# Redesigning a minibinder for a Symbiodinium PDZ protein

We begin with a minibinder of 94 residues, three helices rich in charged side chains, for which the model finds no convincing way to sit on the target. That target is a PDZ domain-containing protein from Symbiodinium, possibly just one domain of it. Every structure and outcome here is computed rather than measured, with each edit judged by how a structure prediction rates the interface.

The target: MADTGRTLGEEFDVMLSGGSGKWRLGAFTFKEHNGLRIAAIHSTGALCDWNKAHPEKQVKAGDLLVEIDSQKPEGGMRGNGKELYEELLRVPRPCRLVIGAGPLHVG

The starting binder: RREEEEEEEEEEEEKYRKVLREFREVFKEFEEKVERYRKRKKKKDDEEKRRMIREIIAKLQKIFKKFGLDDPDVIFQFRDQFQEFMEGIVDVEE

Here is the predicted structure of the unmutated complex.
């Protein structure tokens, strides 16, 4: 009963908590025109940890990363898949990701 | 004609879903191989590392071809990411 269907295109927040040193998102991605599509989630990494901690609010393959917020006053960064991919390489934790529930939900 | 467009969209979504499922399975298998490679106490060598990378790239290329996604731009996106990930996983144990 905890896992209900997600609304197509609904955006939700993923909070990647702080840590020291290098970090990895833990996903393979497609660079799309509208964002960075999540192709697969690794068995280790920030998204896997988020999913274990938030079973009702999981990121799934097929979802679209649409915004990265480094928590600066001007708010989050939105862009195409290439821009978001490059931002992930340099954004520090803690950070907030905005994920759009994909029309192709691959479980 | 409109009904045909809706059916084509549903078929494309299902194809995309299958591609992602196969991609996930191949990657899970690769992670298990990398874990075994890391646990071995034998001398690790560069040729075995290169062979592991070639094998997984070949599997991904078969998936792309099977579903008609052999567009060079799509293949290049995955190849770069996957090679960097695979080299990073193996290099971490240095």
């Amino acid at each position: 009963m905890a896992d209900t269907g997600r609304t197509l295109g609904e955006e939700f927040d993923v909070m990647l908590s702080g840590g020291s040193g290098k970090w990895r998102l833990g996903a393979f991605t497609f660079k799309e025109h509208n964002g960075l599509r999540i192709a697969a989630i690794h068995s280790t990494g920030a998204l896997c940890d988020w999913n274990k901690a938030h079973p009702e609010k999981q990121v799934k393959a097929g979802d679209l990363l649409v915004e990265i917020d480094s928590q600066k006053p001007e708010g989050g960064m939105r862009g195409n898949g290439k821009e978001l991919y490059e931002e992930l390489l340099r954004v520090p934790r803690p950070c907030r990701l905005v994920i759009g529930a994909g029309p192709l939900h691959v479980g | 004609r409109r009904e045909e467009e809706e059916e084509e969209e549903e078929e494309e979504e299902e194809k995309y879903r299958k591609v992602l499922r196969e991609f996930r399975e191949v990657f899970k298998e690769f992670e298990e191989k990398v874990e075994r490679y890391r646990k071995r106490k034998k001398k690790k060598d560069d040729e075995e590392k290169r062979r592991m990378i070639r094998e997984i790239i070949a599997k991904l290329q078969k998936i792309f071809k099977k579903f008609g996604l052999d567009d060079p731009d799509v293949i290049f996106q995955f190849r770069d990411q996957f090679q960097e990930f695979m080299e990073g996983i193996v290099d971490v144990e240095e």

At each step, a script makes replacements in the best design so far, which we call the reference.

## F27M and E31H

Our model suggests that F27M and E31H together hinder recognition of the target. Both lie in the binder's first helix, where methionine replaces an aromatic ring and histidine replaces an acid. Neither design settles into a credible pose, so contacts cannot explain the difference. We keep the starting sequence.

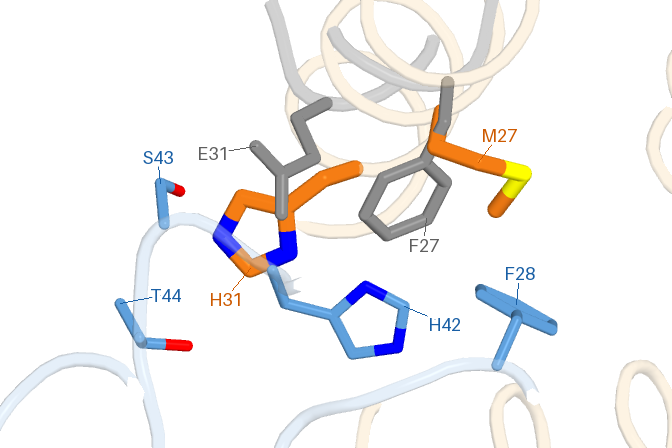
F27M and E31H near target Phe28, His42, Ser43 and Thr44, with old side chains in gray, new ones in orange and target residues in blue. Here and below, any dashes link polar atoms that lie close in one sampled model; a bond that most other predictions lack is treated as absent in the text.

## F23K and I89E

Introduced into this binder, F23K and I89E are a predicted setback for binding. Each trades a hydrophobic side chain for a charge, in the first and third helices respectively. That could disturb the bundle itself, but with the placement still uncertain we can only guess. Neither is kept.

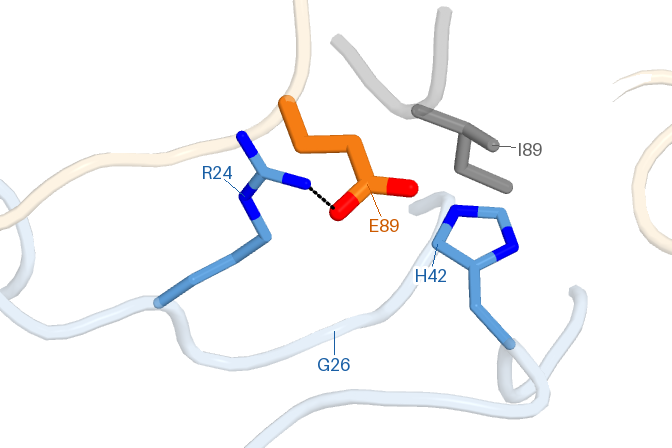
I89E near target Arg24, Gly26 and His42, with the old binder laid onto the new pose.

## R24Q

With R24Q, the predicted affinity for the target rises. We now have a credible pose, in which the binder's Gln24, on the first helix, rests against Ala61 in a target loop. A shorter, uncharged side chain may be easier to fit beside that small nonpolar residue than arginine is.

This becomes the reference. Its first and third helices face the target's strands, around target Phe28 and Phe30.

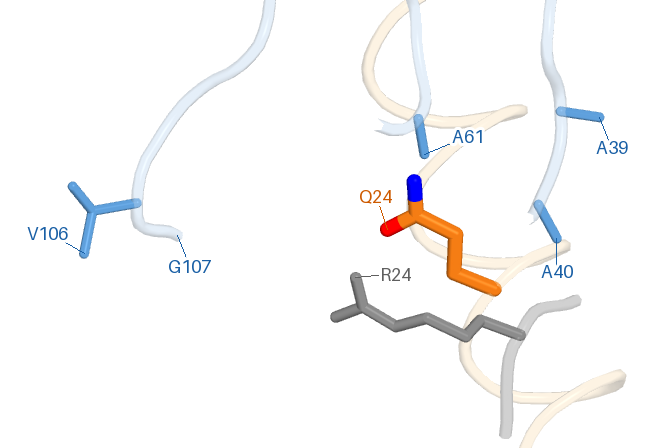
R24Q among target Ala39, Ala40, Ala61, Val106 and Gly107.

## Y16K and E31D

Bottom line on Y16K and E31D: poorer predicted binding. In the reference, the binder's Tyr16 lies against target Arg37 and hydrogen-bonds to it and to target Glu32. Further along the first helix, Glu31 hydrogen-bonds to the backbone and side chain of target Ser43.

After the replacements, the pose is no longer reliable. Lysine lacks tyrosine's ring and brings a positive charge toward an arginine, while aspartate shortens the acid's reach. Either could contribute, and we drop both.

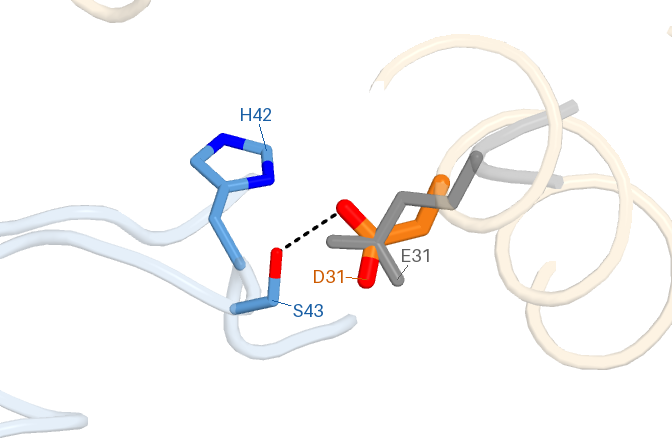
E31D beside target His42 and Ser43.

## E31N and Q81D

The model suggests that E31N with Q81D weakens recognition. The binder's Gln81, on the third helix, normally leans on target Phe28 and hydrogen-bonds to the backbone of target Thr29. Aspartate is shorter and cannot donate a hydrogen bond, so it may suit that strand poorly. But Asn31 also alters the partner of target Ser43, and with no dependable pose we cannot separate the two. The reference stands.

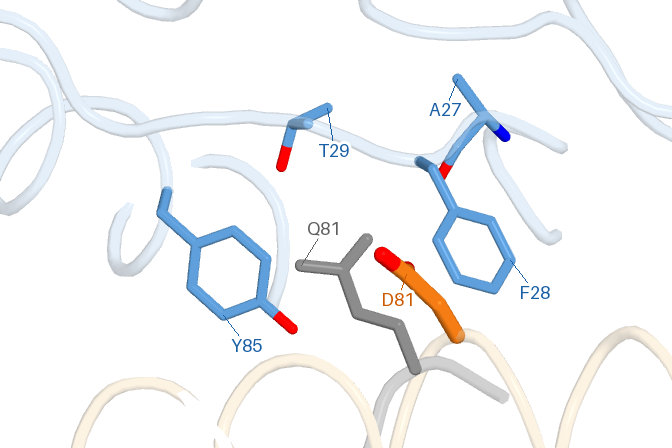
Q81D near target Ala27, Phe28, Thr29 and Tyr85.

## E31I and F78K

In this binder, E31I and F78K are a major setback for predicted binding. Isoleucine has no side-chain group to hydrogen-bond with target Ser43. Lysine puts a charge where the third helix's Phe78 covers target Thr29 and Phe30. The model loses track of the pose, plausibly because a polar contact and a hydrophobic one are disrupted together. We discard the pair.

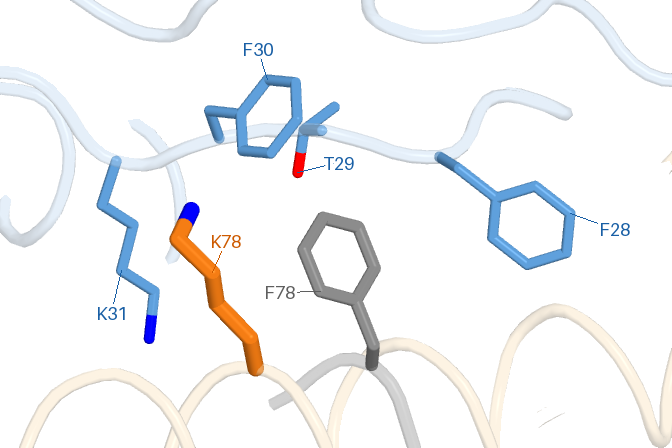
F78K near target Phe28, Thr29, Phe30 and Lys31, with the variant laid onto the earlier pose.

## F23L and F85Y

With F23L and F85Y, the expected affinity goes up, and the binder shifts on the target. Its Phe23 had touched target Phe28, Ala39 and Ala40; the smaller Leu23 meets target Phe30 instead. On the third helix, Tyr85 keeps the old ring's contacts with target Phe28 and His42 while adding a hydroxyl.

Elsewhere, binder Val74 reaches target Phe30, Glu13 reaches target His105, and Phe27 exchanges target His42 for Ala39. Binder Glu31 gives up its bond to the side chain of target Ser43. The gain may come from this overall reseating, so neither replacement gets sole credit. Both go forward.

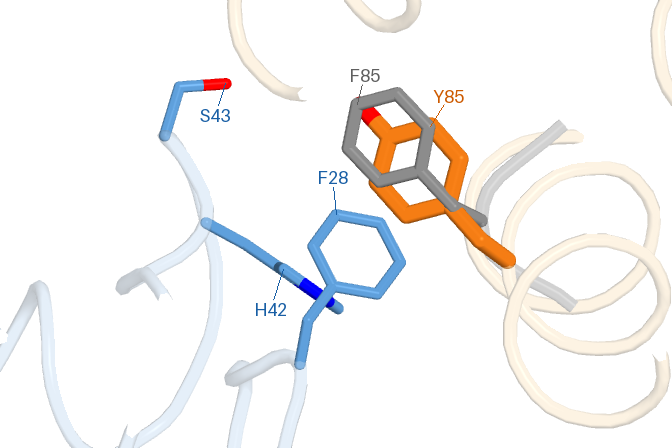
F85Y beside target Phe28, His42 and Ser43.

## F30Y and Q77W

The verdict on F30Y and Q77W: much poorer predicted binding. The binder's Phe30, in the first helix, only grazes target Phe28. Its Gln77, in the third, lies along target Lys31 and hydrogen-bonds to that residue's backbone.

The variant has no trustworthy placement. Tryptophan is probably too bulky to reproduce glutamine's fit against the strand, although the added hydroxyl at binder position 30 could also hurt. Neither stays.

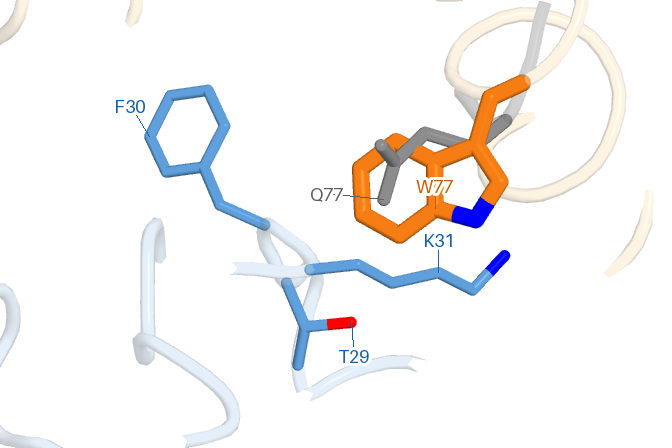
Q77W near target Thr29, Phe30 and Lys31, with the variant laid onto the earlier pose.

## Y85S

Our model suggests that Y85S severely hinders recognition. The binder's Tyr85 spans target Phe28 and His42, and with serine there the pose becomes uncertain. This single replacement is informative: phenylalanine and tyrosine both make those contacts, while serine offers a hydroxyl without a ring. We infer that the broad aromatic surface is what matters, and we keep Tyr85.

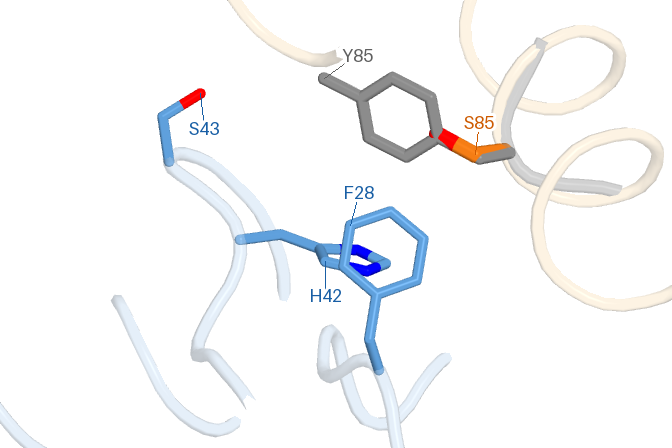
Y85S near target Phe28, His42 and Ser43, with the variant laid onto the earlier pose.

## F27N and F64M

Introduced together, F27N and F64M set predicted binding back. The binder's Phe27 covers target Phe28, Ala39 and Ala40. Asparagine retains only Ala40, though it adds a hydrogen bond to target His42. On the second helix, Met64 lets go of target Phe30, which Phe64 had touched.

Binder Gln24 picks up target Ala40 and Gln81 gains a bond to target Thr29, but Phe78 and Tyr85 lose target Thr29 and Phe28, respectively. New hydrogen bonds apparently fail to repay the lost hydrophobic contact. The reference is unchanged.

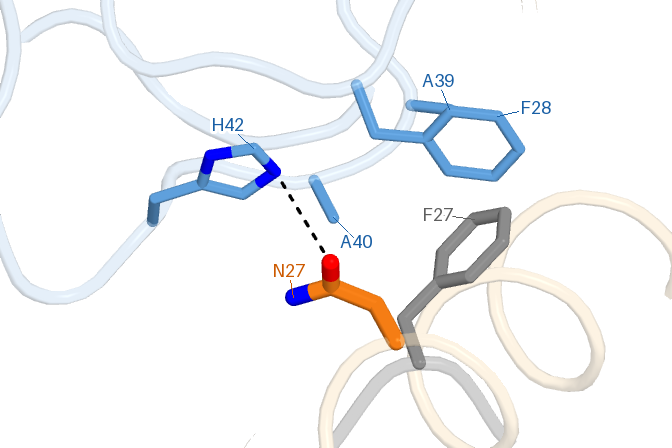
F27N among target Phe28, Ala39, Ala40 and His42.

## Q24M and F27M

With Q24M and F27M, the computed affinity falls, and the model cannot place the binder with assurance. Methionine replaces both the glutamine beside target Ala61 and the ring over target Phe28, Ala39 and Ala40. It is hydrophobic but flexible, so it may define the fit less well. We cannot tell which position is responsible, and keep neither.

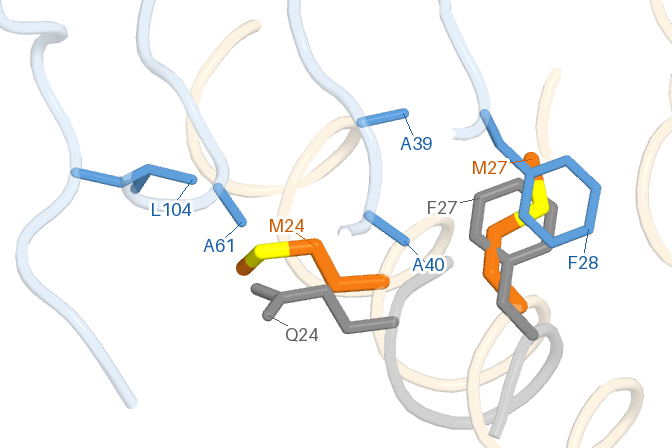
F27M and Q24M near target Phe28, Ala39, Ala40, Ala61 and Leu104.

## R1N and F82M

Bottom line on R1N and F82M: greatly improved predicted binding. Position 1, at the binder's tip, has no lasting target contact before or after. On the third helix, Met82 only brushes target Phe28, which Phe82 had pressed against.

Around them, binder Leu20 gains target Phe30, Glu31 gains target Phe28, and Gln81 adds a hydrogen bond to target Thr29. Binder Phe27 loses target Ala39, and Phe78 loses target Thr29. Perhaps removing a ring lets its neighbors settle, but the contacts hardly explain so large a gain. This is our new reference.

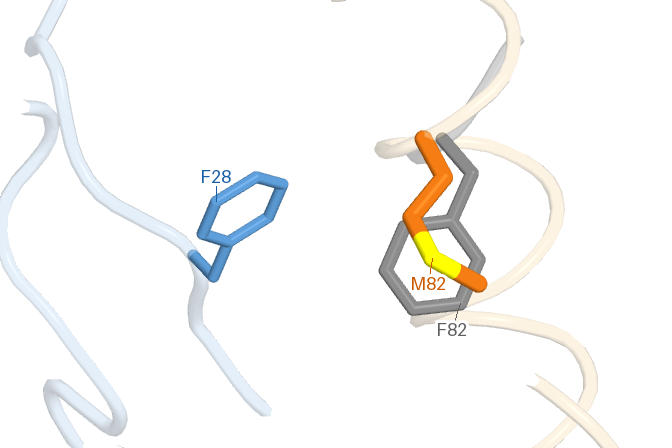
F82M beside target Phe28.

## L20W, F30E and Q77Y

The model suggests that L20W, F30E and Q77Y strongly impair recognition. The binder's Leu20 nestles among target Phe30, Gly62 and Pro103, where tryptophan may be too large. Glutamate puts a charge where binder Phe30 meets target Phe28. Tyrosine displaces the glutamine that bonds to the backbone of target Lys31. No convincing pose survives, any of the three could be responsible, and all are dropped.

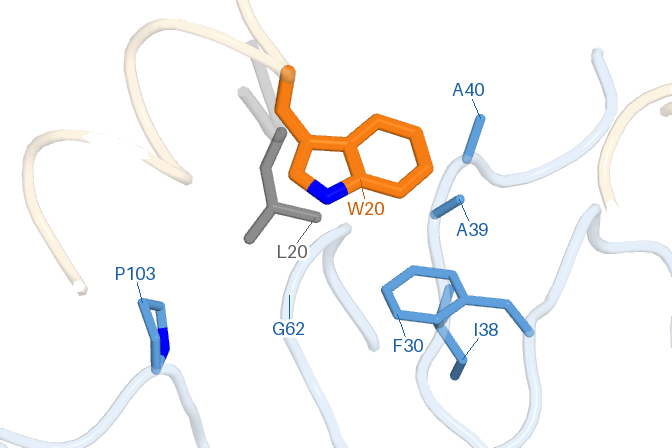
L20W near target Phe30, Ile38, Ala39, Ala40, Gly62 and Pro103, with the variant laid onto the earlier pose.

## E10A, F27L and V74M

In this binder, E10A, F27L and V74M are about neutral for predicted binding. Binder position 10 stays clear of the target. Leu27 retains target Phe28 and Ala40 and adds Ala39, while Met74, on the third helix, touches target Phe30 as valine did. Both interface positions seem to allow some change in hydrophobic shape. With no clear gain, we stay with the reference.

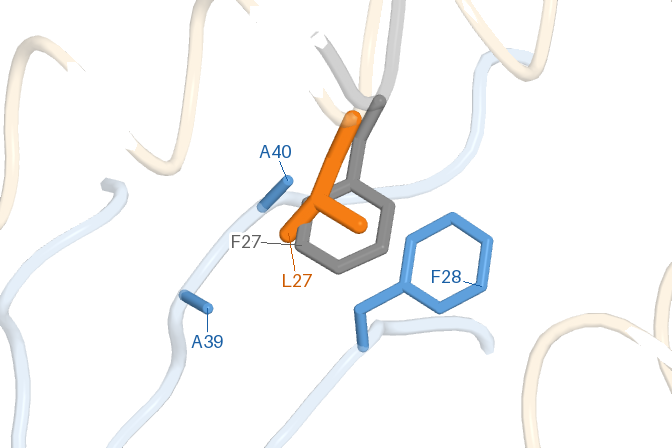
F27L against target Phe28, Ala39 and Ala40.

## F78L

With F78L, the predicted affinity drops sharply. The binder's Phe78 bridges target Phe30 and Ala39, whereas leucine merely skims target Thr29. Binder Glu13 also loses target His105. Here hydrophobic character alone is evidently insufficient, and the ring's reach and flat face are probably needed. Phe78 stays.

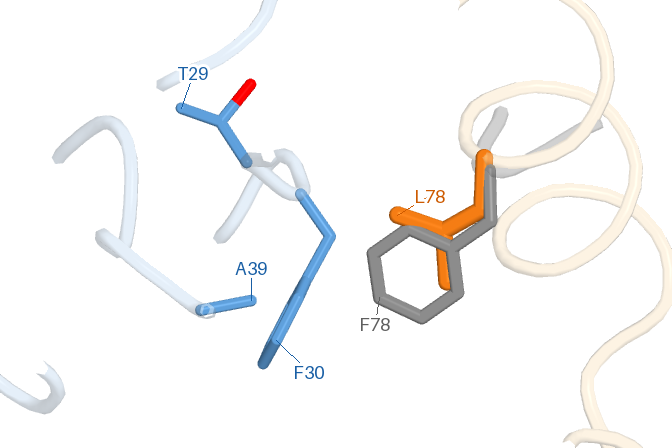
F78L near target Thr29, Phe30 and Ala39.

## R17V, R21I and V92D

The verdict on R17V, R21I and V92D: improved predicted binding. In the binder's first helix, Arg17 had scarcely reached target Pro103, and Arg21 had no steady partner. Now Val17 sits against Pro103, and Ile21 against target Leu104. Position 92, late in the third helix, remains out of contact.

Binder Leu20 also gains target Leu104, and Phe27 regains target Ala39. Binder Glu13 and Glu31 lose target His105 and Phe28, respectively, and Gln81 loses its extra bond to target Thr29. A nonpolar face matching the target's nonpolar loop is a plausible explanation, though no replacement is tested alone. All three are carried forward.

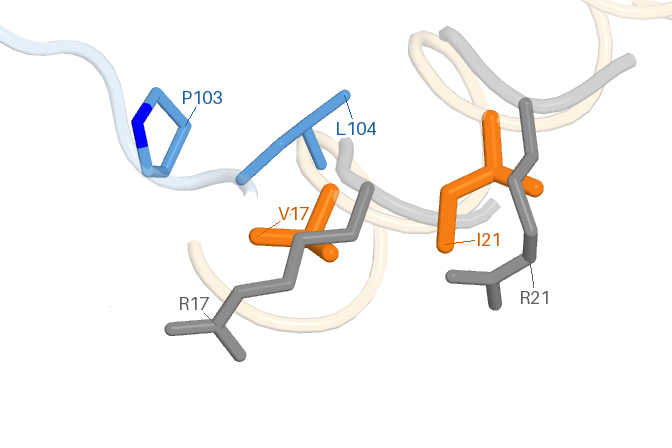
R17V and R21I beside target Pro103 and Leu104.

## L60H and V74Q

Our model suggests that L60H with V74Q badly hinders recognition, and the pose becomes doubtful. The binder's Val74 touches target Phe30. Methionine kept that contact, so glutamine's polarity is a likelier problem than its length. Leu60, in the second helix, has no regular target contact, but histidine there might unsettle the bundle. We reject both.

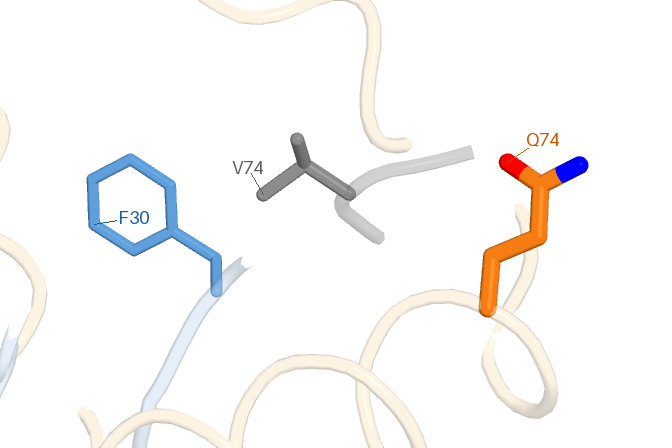
V74Q near target Phe30, with the variant laid onto the earlier pose.

## E9Q and E31D

Introduced into this binder, E9Q and E31D are a setback for expected binding. Binder position 9 is away from the interface either way. Asp31 keeps the hydrogen bond to the backbone of target Ser43 and even adds one to its side chain, while binder Tyr16 loses target Pro103. The contacts do not clearly account for the decline, but an extra hydrogen bond is no guarantee of a better design. The reference holds.

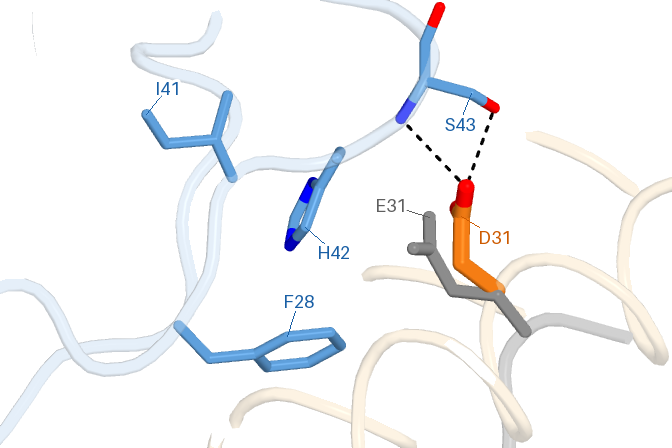
E31D near target Phe28, Ile41, His42 and Ser43.

## The resulting design

The best design overall carries R1N, R17V, R21I, F23L, R24Q, F82M, F85Y and V92D. It is predicted to bind far better than the start, and the model is confident of its interface.

Its sequence: NREEEEEEEEEEEEKYVKVLIELQEVFKEFEEKVERYRKRKKKKDDEEKRRMIREIIAKLQKIFKKFGLDDPDVIFQFRDQMQEYMEGIVDDEE

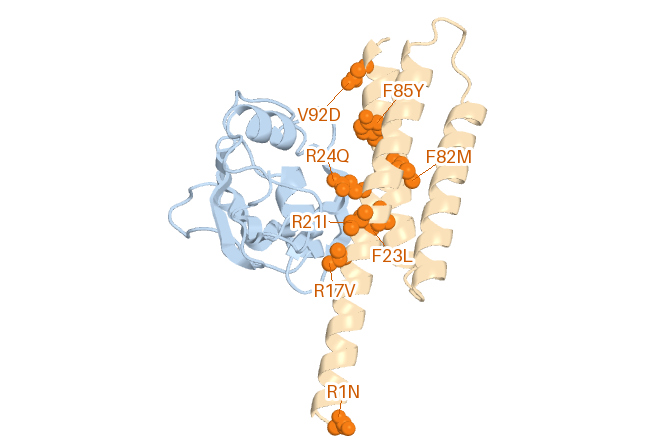
The whole complex, with the target in pale blue, the binder in pale orange and side chains that differ from the start as orange spheres.

## What this target wants

The predictions favor hydrophobic cover for target Phe28, Phe30, Ala39 and Ala40, supplied by the binder's first and third helices. The clearest requirements are aromatic rings at binder positions 78 and 85. Positions 27 and 74 appear to want nonpolar side chains with some freedom of shape, and binder Phe30 adds cover on target Phe28. Binder Val17, Leu20 and Ile21 extend this surface over target Pro103 and Leu104.

Around that center, the favored design uses well-placed polar groups. Binder Gln77 and Gln81 bond to the backbone of target Lys31 and Thr29, Tyr16 to target Glu32 and Arg37, and Glu31 to the backbone of target Ser43. Neutral Gln24 is preferred to arginine beside target Ala61.

The predictions argue against shrinking the rings at binder positions 78 and 85. More tentatively, since these edits come in combinations, they discourage polar or charged groups on the hydrophobic face, bulky aromatics at positions 20 and 77, and trading hydrophobic contact for an extra hydrogen bond.